# Editing a nanobody against an Xre/MbcA/ParS-like antitoxin protein

The target is the antitoxin Xre/MbcA/ParS-like toxin-binding domain-containing protein of Piscinibacter gummiphilus.

Target sequence: MLAQWSRPIILSKIDDRNERMTMRRRMMREIADLAYQLEADRLKAKRWLAGRQLPDFGHRTIVEVVCEGDGEQVLRQLEKHQRLI

Starting nanobody, numbered sequentially along the chain: EVQLVESGGGLVEAGGSLRLSCVASGLTFRYYNMAWFRQVPGQEREFVSHISSDGGSTYYADSVKGRFTISRDNAKNAMYLQMNELKPDDTAVYYCAAQAPFDGDVYSESDYDFWGQGTQVTVSS

Here is the predicted structure of the unmutated complex.
């Protein structure tokens, strides 16, 4: 394990970017896992994850909603309604 | 509706150059990784090149490395493929494809969610 750096603020900005990407990946994973639990038809769930433009989110795709930081709201609506939205 | 529209294909002599463009609409382009695939009739689609959503990472098939350059302009919602030193073996329909910026496989067509209609490239000897 490498000592993480004597480098200044520039590395901190890189770390912040990497941290946000990790959080977005985790959120997308959670949404996908729940979608597959709620929808027995795996192909239908995959199509929903890839291309569904969500009416309650300004017709953004799930990818767009997650990248803009609103993915938790998608997760909460899935948990509330217990079906693909 | 998400649309990816390729252009710039055509007929060119071996050793020549072409520049392909792909313009996206109906999605927030800067969030997506983009790729070029190509297909010869009767064969599977073949990976050509990939560029990450921010342009920071690029990948190339061995058969095109050093001859092809992928780029993108997120302000114009566009991706490009500069093809130099073209060979008859590069003859194919070229497809633009988009993929979520998460843990997808760069090389597998099944991990790309949106596809263009294709543009024909023909390299004559």
């Amino acid at each position: 394990m490498l000592a993480q750096w004597s480098r200044p603020i520039i590395l901190s900005k890189i770390d912040d970017r990497n941290e946000r990407m990790t959080m977005r990946r985790r959120m997308m994973r959670e949404i996908a896992d729940l979608a597959y639990q709620l929808e027995a038809d795996r192909l239908k769930a995959k199509r929903w994850l890839a291309g569904r433009q969500l009416p309650d989110f300004g017709h953004r795709t799930i990818v767009e909603v997650v990248c803009e930081g609103d993915g938790e709201q998608v997760l909460r609506q899935l948990e509330k309604h217990q079906r693909l939205i | 509706e998400v649309q990816l529209v390729e252009s710039g294909g055509g007929l060119v002599e071996a050793g020549g150059s072409l520049r392909l463009s792909c313009v996206a609409s109906g999605l927030t382009f800067r969030y997506y990784n983009m790729a070029w695939f190509r297909q010869v009739p009767g064969q599977e689609r073949e990976f050509v090149s990939h560029i990450s959503s921010d342009g920071g990472s690029t990948y190339y098939a061995d058969s095109v490395k050093g001859r092809f350059t992928i780029s993108r302009d997120n302000a114009k919602n566009a991706m490009y493929l500069q093809m130099n030193e073209l060979k008859p073996d590069d003859t194919a329909v070229y497809y633009c494809a988009a993929q979520a910026p998460f843990d997808g496989d760069v090389y597998s067509e099944s991990d790309y969610d949106f596809w263009g209609q294709g543009t024909q490239v023909t390299v004559s000897s």

All structures and outcomes here come from computational prediction, and none has been tested by experiment.

## Variant 1: p.Tyr32Gly/p.Phe102Arg

With p.Tyr32Gly/p.Phe102Arg, the nanobody ranks worse than the starting design. The edits remove an aromatic ring from each of two binding loops, CDR1 and CDR3, leaving a flexible glycine and a positive charge. Neither sequence can be placed reliably on the target, so contacts cannot explain the loss.

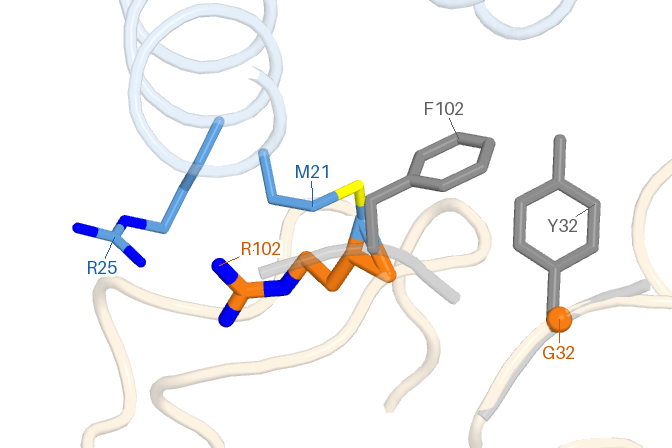
The binder's p.Tyr32Gly/p.Phe102Arg near target Met21 and Arg25, with the old binder overlaid on the new pose; old side chains are gray, new ones orange and target residues blue. Only one of the repeated predictions is pictured each time, with dashes for its possible hydrogen bonds; the description keeps to bonds found in a majority of the models.

## Variant 2: p.Asp54Gly/p.Asp103Gln

The pair p.Asp54Gly/p.Asp103Gln gives a predicted loss. It takes one negative charge from CDR2 and another from CDR3. The binding position stays uncertain, and the effect cannot be assigned to either aspartate.

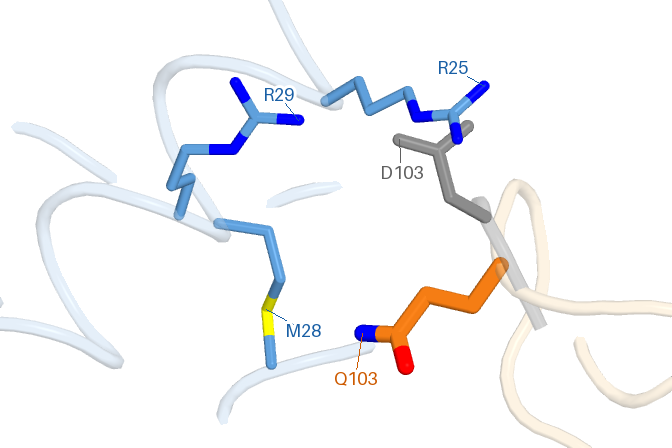
The binder's p.Asp103Gln with target Arg25, Met28 and Arg29.

## Variant 3: p.Tyr31Asn/p.Phe102Glu/p.Asp103Tyr

Under p.Tyr31Asn/p.Phe102Glu/p.Asp103Tyr, the modelled interface deteriorates. CDR1 trades a ring for a small amide, while CDR3 in effect swaps the order of an aromatic and an acidic residue. No dependable arrangement of the two proteins emerges to show why.

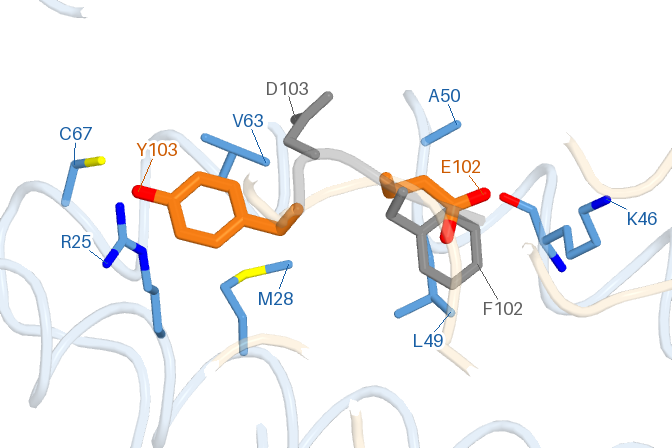
The binder's p.Phe102Glu/p.Asp103Tyr with target Arg25, Met28 and Lys46, the old binder overlaid on the new pose.

## Variant 4: p.Leu27His/p.Asp113Met

The edits p.Leu27His/p.Asp113Met leave the ranking essentially unchanged. CDR1 becomes more polar and CDR3 more hydrophobic, but the nanobody still has no well-defined position. Two neutral edits and two that cancel would look alike here, and neither is kept.

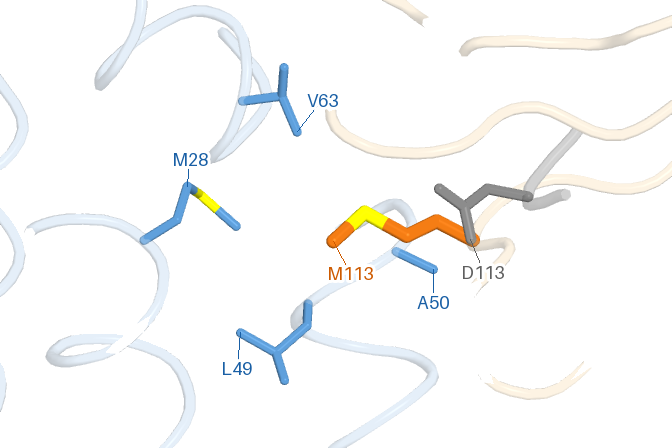
The binder's p.Asp113Met with target Leu49, Ala50 and Val63.

## Variant 5: p.Tyr31Glu/p.Tyr32Phe/p.Asp103Gly

The combination p.Tyr31Glu/p.Tyr32Phe/p.Asp103Gly ranks worse. It puts an acid at CDR1 position 31, removes the hydroxyl next door and strips a carboxylate from CDR3. The modelled complex is too uncertain to show which change matters.

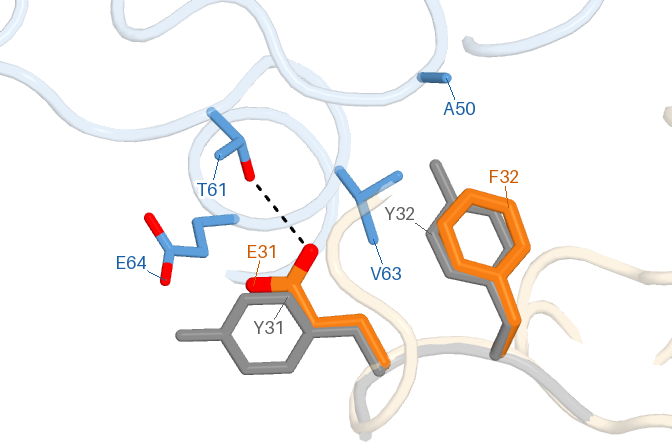
The binder's p.Tyr31Glu/p.Tyr32Phe with target Ala50, Val63 and Glu64, the old binder overlaid on the new pose.

## Variant 6: p.Tyr31Arg/p.Ser110Gln

For p.Tyr31Arg/p.Ser110Gln, predicted affinity falls. CDR1 gains a positive charge and CDR3 a longer polar side chain, with no trustworthy contacts to interpret. Asparagine, glutamate and arginine at binder position 31 have now each accompanied a loss, which hints that the tyrosine is useful, although none was tried alone.

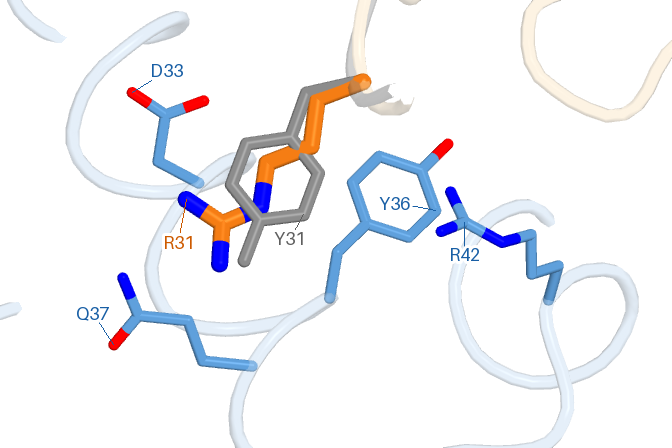
The binder's p.Tyr31Arg with target Asp33, Tyr36 and Gln37, the old binder overlaid on the new pose.

## Variant 7: p.Tyr32Ile

On its own, p.Tyr32Ile is predicted to destabilize the complex. Isoleucine keeps this CDR1 position hydrophobic but lacks the flat ring and hydroxyl. The pose remains unresolved, yet the single edit suggests that hydrophobicity alone cannot replace tyrosine. The starting sequence is still the best design so far.

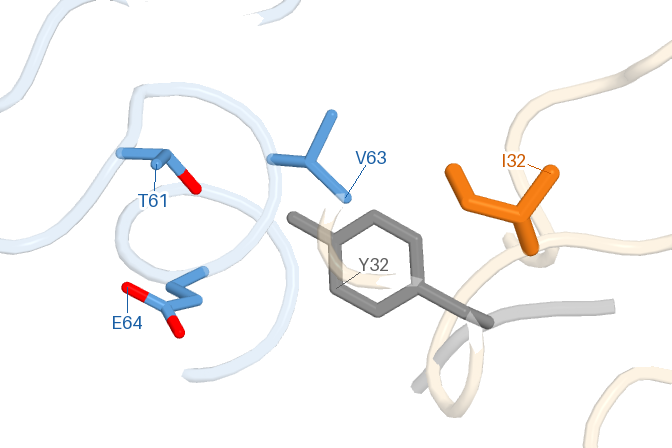
The binder's p.Tyr32Ile with target Thr61, Val63 and Glu64.

## Variant 8: p.Asp113Val

The single edit p.Asp113Val ranks better and is carried forward. The nanobody now takes a defined position, with Val113 of CDR3 resting against Arg47 and Ala50 on a target helix.

An arginine might seem to call for an acidic partner, but its stem is nonpolar. Valine can plausibly cover that stem and the alanine methyl group without the cost of pulling a charge out of water. Methionine here brought no gain in variant 4, so shape may also matter, though its companion edit clouds the comparison.

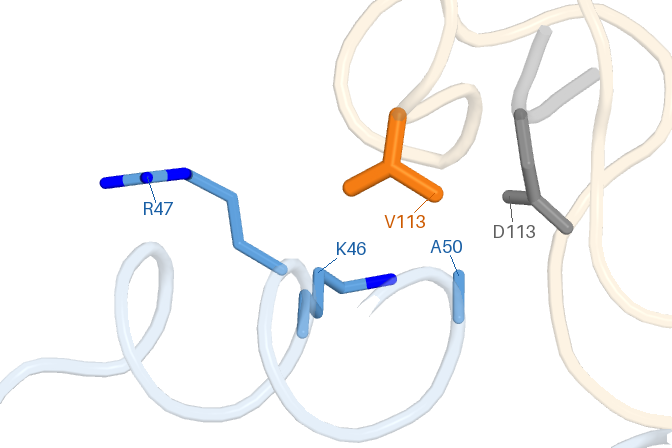
The binder's p.Asp113Val with target Lys46, Arg47 and Ala50.

## Variant 9: p.Tyr31Phe/p.Pro101Lys/p.Gly104Asp

With p.Tyr31Phe/p.Pro101Lys/p.Gly104Asp, the modelled interface improves, and all three edits join the best design so far. In CDR3, Gly104 had no consistent partner, whereas Asp104 forms a salt bridge with target Arg25.

The other two positions give something up. Phe31 still lies against target Glu64, Cys67 and Glu68 but cannot make tyrosine's hydrogen bond to Glu68. Lys101 only grazes target Met21, Val63 and Cys67, where proline sat firmly on Val63. Nearby, binder Tyr32 gains a hydrogen bond to target Glu64 as binder Thr28 loses one. The salt bridge is a plausible source of the gain, but it is not isolated.

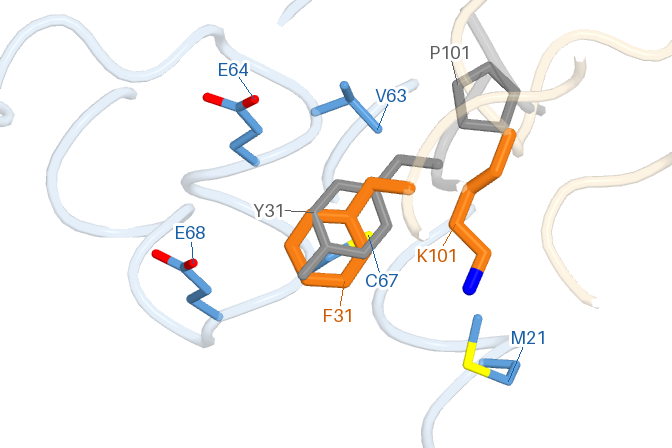
The binder's p.Tyr31Phe/p.Pro101Lys with target Val63, Glu64, Cys67 and Glu68.

## Variant 10: p.Phe102Ser/p.Asp111Glu

The CDR3 pair p.Phe102Ser/p.Asp111Glu produces a large predicted loss, and the binding position becomes uncertain again. Phe102 had nestled among target Met21, Arg24, Arg25, Met28, Val63 and Cys67, with its backbone hydrogen-bonded to Arg25. Serine is too small and polar to fill such a site. Since binder Asp111 had no lasting contact, the missing ring is the likelier cause.

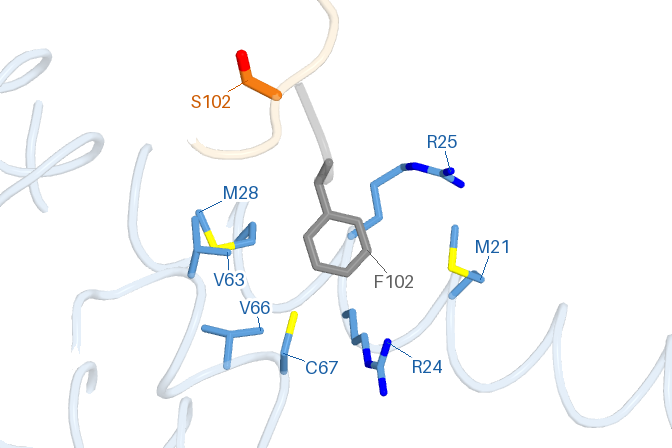
The binder's p.Phe102Ser with target Met21, Arg24, Arg25 and Met28.

## Variant 11: p.Ala100Leu/p.Asp111Glu

Predicted affinity rises with p.Ala100Leu/p.Asp111Glu, and both CDR3 edits are kept. Ala100 leaned on target Val63, while the larger leucine lightly brushes Lys46, Leu49, Ala50 and Val63. Glu111, one methylene longer than the unengaged aspartate, forms a salt bridge with target Lys46.

The nanobody also shifts. Its Asp103 pairs with the same lysine, and its Tyr32 settles against target Ala50, giving up hydrogen bonds to Thr61 and Glu64. Added nonpolar bulk and better charge pairing may both contribute. The presence of Glu111 in this gain points further toward Ser102 as the problem in variant 10.

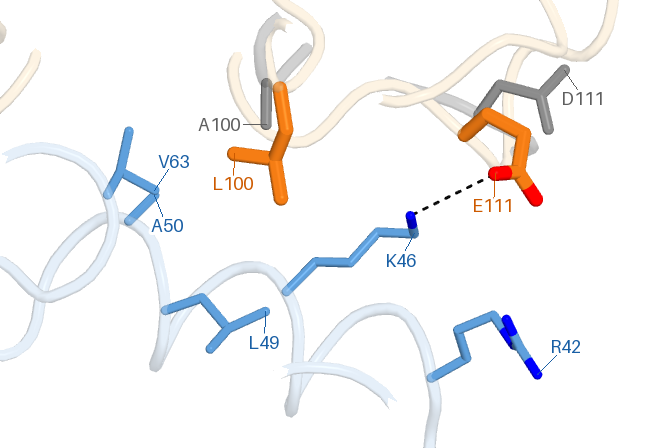
The binder's p.Ala100Leu/p.Asp111Glu with target Lys46, Leu49 and Ala50, the old binder overlaid on the new pose.

## Variant 12: p.Phe31Ile/p.Val113Ser

Introducing p.Phe31Ile/p.Val113Ser makes the design rank far worse and leaves its placement unreliable. Phe31 had covered target Glu64, Cys67 and Glu68, and Val113 had rested on target Lys46 and Arg47. Isoleucine lacks the ring's broad face and serine offers little nonpolar surface, so two separate patches are probably weakened at once.

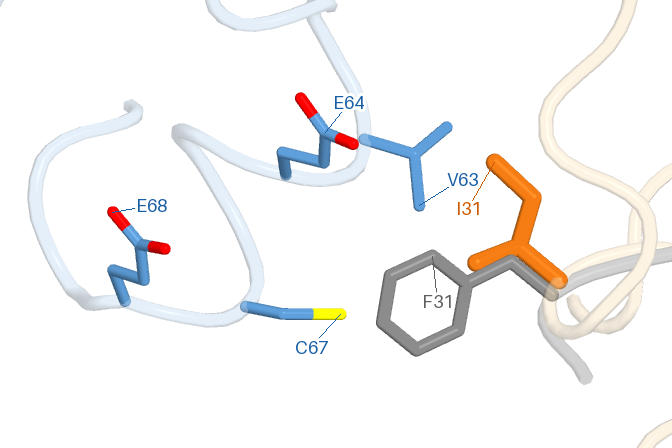
The binder's p.Phe31Ile with target Glu64, Cys67 and Glu68.

## Variant 13: p.Phe102Tyr/p.Phe114Ile

Although chemically modest, p.Phe102Tyr/p.Phe114Ile is predicted to destabilize the complex severely, and no clear pose survives. Tyrosine adds a hydroxyl to the ring that lay among target Met21, Arg24, Arg25 and Met28, where it may lack room or a partner. Isoleucine replaces the CDR3 ring that touched target Ala50. Either edit could be responsible.

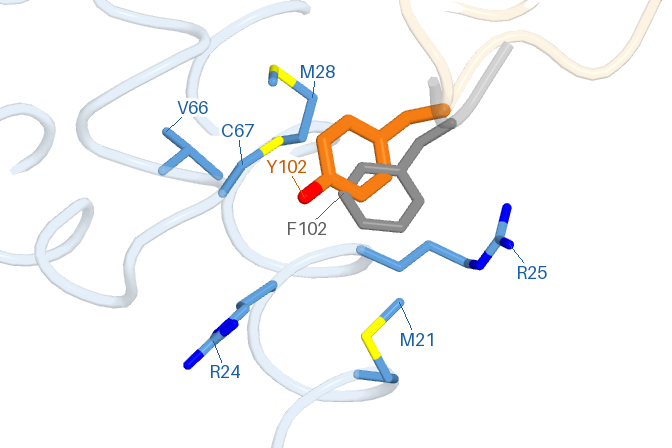
The binder's p.Phe102Tyr with target Met21, Arg24, Arg25 and Met28, the variant overlaid on the earlier design's pose.

## Variant 14: p.Phe31Tyr/p.Lys101Pro

The double reversion p.Phe31Tyr/p.Lys101Pro yields a predicted gain and becomes the best design so far. Tyr31 keeps the ring's contacts and recovers its hydrogen bond to target Glu68. Pro101 fits against target Val63 and Cys67, whereas lysine only skimmed Met21 and Cys67. Proline's compact ring probably suits this nonpolar spot and may also stiffen CDR3.

Both reversions undo edits from variant 9, which strengthens the inference that Asp104 drove that gain. A favorable set of edits can carry unhelpful members.

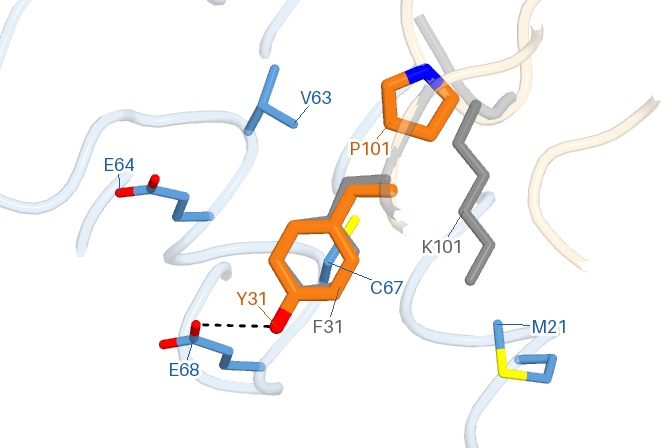
The binder's p.Phe31Tyr/p.Lys101Pro with target Val63, Glu64, Cys67 and Glu68.

## Variant 15: p.Pro101Arg/p.Asp104Ser

With p.Pro101Arg/p.Asp104Ser, predicted affinity falls sharply and the nanobody can no longer be positioned with confidence. The edits remove the proline that met target Val63 and Cys67 and the carboxylate that paired with target Arg25. They also make CDR3 more positive near target Arg24 and Arg25, so repulsion may compound the lost contacts.

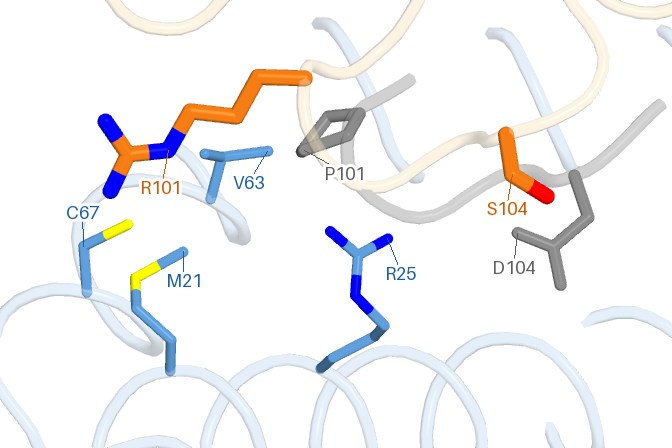
The binder's p.Pro101Arg/p.Asp104Ser with target Arg25, Val63 and Cys67.

## Variant 16: p.Pro101Gln/p.Val113Arg

The modelled interface deteriorates markedly under p.Pro101Gln/p.Val113Arg. Gln101 leaves target Val63 but touches Met21 and Cys67 and hydrogen-bonds to Arg24. Arg113 abandons valine's place on target Lys46 and Arg47, perhaps repelled by their charges, and makes only glancing contact with Val63.

As the nanobody shifts, its Leu100 trades target Lys46 and Leu49 for Val63, and its Tyr32 comes off Ala50. The new hydrogen bond apparently cannot offset the disturbed packing.

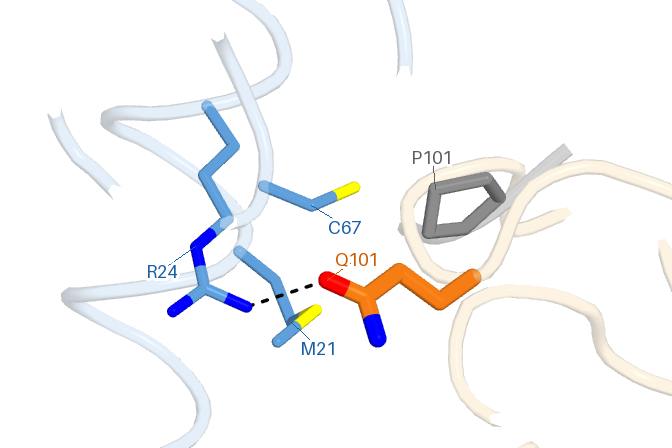
The binder's p.Pro101Gln with target Met21, Arg24 and Cys67, the old binder overlaid on the new pose.

## Variant 17: p.Phe102Asp

By itself, p.Phe102Asp ranks worse. The phenylalanine lay against target Arg24, Arg25 and Met28. Aspartate instead touches Met28 and Arg29, and its backbone hydrogen bond moves from Arg25 to Arg29. New salt bridges link binder Asp104 to target Arg29 and binder Asp54 to target Arg17, yet they do not rescue the design. This isolated edit suggests that the site values a nonpolar ring above a complementary charge, despite its arginines.

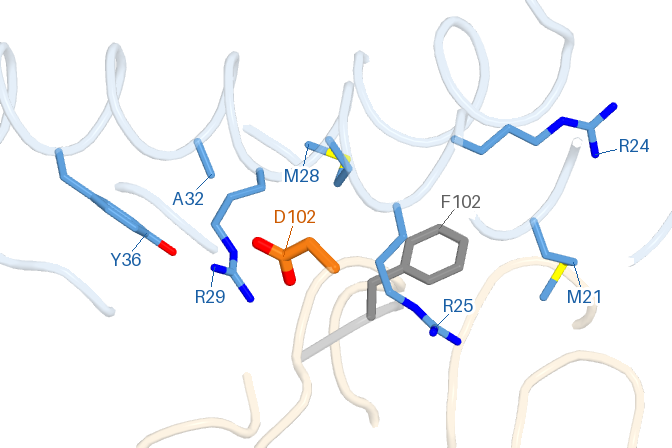
The binder's p.Phe102Asp with target Arg24, Arg25, Met28 and Arg29.

## Variant 18: p.Phe102Trp/p.Asp104Glu

Enlarging two CDR3 residues through p.Phe102Trp/p.Asp104Glu brings a large predicted loss. Trp102 keeps target Met28 but turns from Arg24 and Arg25 toward Ala32, Leu49, Val63 and Val66, losing the backbone hydrogen bond. Glu104 gives up the Arg25 salt bridge for a faint contact with Arg29, and binder Leu100 comes away from target Leu49. The added bulk probably pushes the loop out of register, even though charge and aromatic character are conserved.

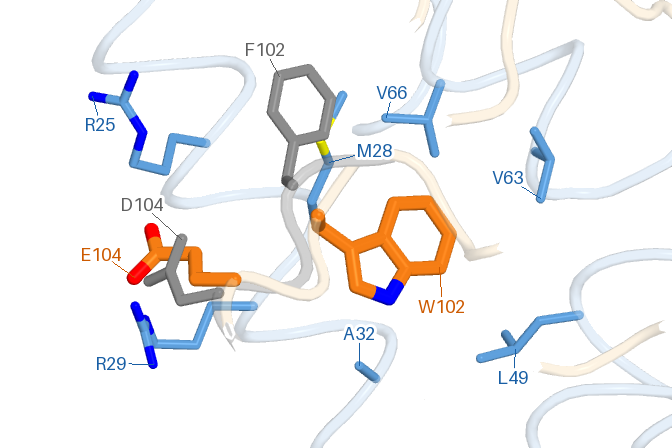
The binder's p.Phe102Trp/p.Asp104Glu with target Arg25, Met28, Arg29 and Leu49.

## Variant 19: p.Leu100Ala/p.Phe102Trp

The pair p.Leu100Ala/p.Phe102Trp also ranks far worse. Here Trp102 retains the backbone hydrogen bond to target Arg25 and contacts Met21, Arg24, Met28, Val63 and Val66. However, Ala100 scarcely reaches target Val63, whereas leucine covered Lys46, Leu49 and Ala50, and binder Pro101 loses target Cys67. The bigger ring seems unable to compensate for the smaller residue, although tryptophan is never tested alone.

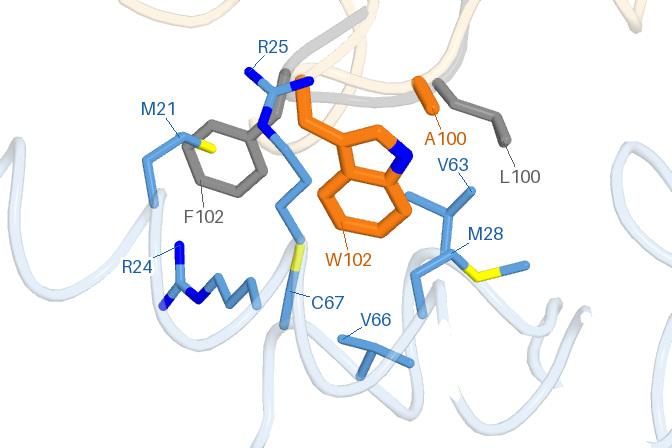
The binder's p.Leu100Ala/p.Phe102Trp with target Met21, Arg24, Met28 and Val63, the old binder overlaid on the new pose.

## The final design and what the target wants

The best design overall is variant 14, which carries p.Ala100Leu/p.Gly104Asp/p.Asp111Glu/p.Asp113Val relative to the start. It ranks far better than the starting nanobody, and its interface is predicted with confidence.

Final sequence: EVQLVESGGGLVEAGGSLRLSCVASGLTFRYYNMAWFRQVPGQEREFVSHISSDGGSTYYADSVKGRFTISRDNAKNAMYLQMNELKPDDTAVYYCAAQLPFDDDVYSESEYVFWGQGTQVTVSS

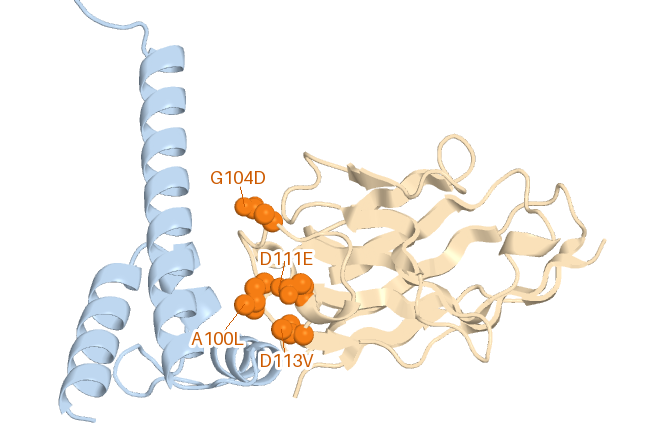
The final complex, with the target in pale blue, the binder in pale orange and side chains that differ from the start as orange spheres.

The predictions favor a binder whose CDR3 lays nonpolar side chains across the target's helices. Phe102 sits on target Arg24, Arg25 and Met28, and Pro101 on Val63 and Cys67. Leu100, Val113 and Phe114 together cover target Lys46, Arg47, Leu49 and Ala50. Around this packing, the predictions favor acids of suitable reach: Asp104 for target Arg25, and Asp103 and Glu111 for target Lys46.

In CDR1, tyrosines are preferred at positions 31 and 32. Tyr31 combines ring contact with a hydrogen bond to target Glu68, and Tyr32 rests on Ala50 and Val63, while neighboring Thr28 hydrogen-bonds to Glu64.

The predictions argue against replacing binder Phe102 or Tyr32, placing charged residues or serine at 113, putting long polar side chains at 101, shrinking Leu100 or altering Asp104. Most of these warnings rest on combined edits, and only the preferences for Tyr32, Phe102 and Val113 have support from single ones. Overall, the modelled interface improves most readily when salt bridges accompany well-fitted packing, and it deteriorates when they replace it.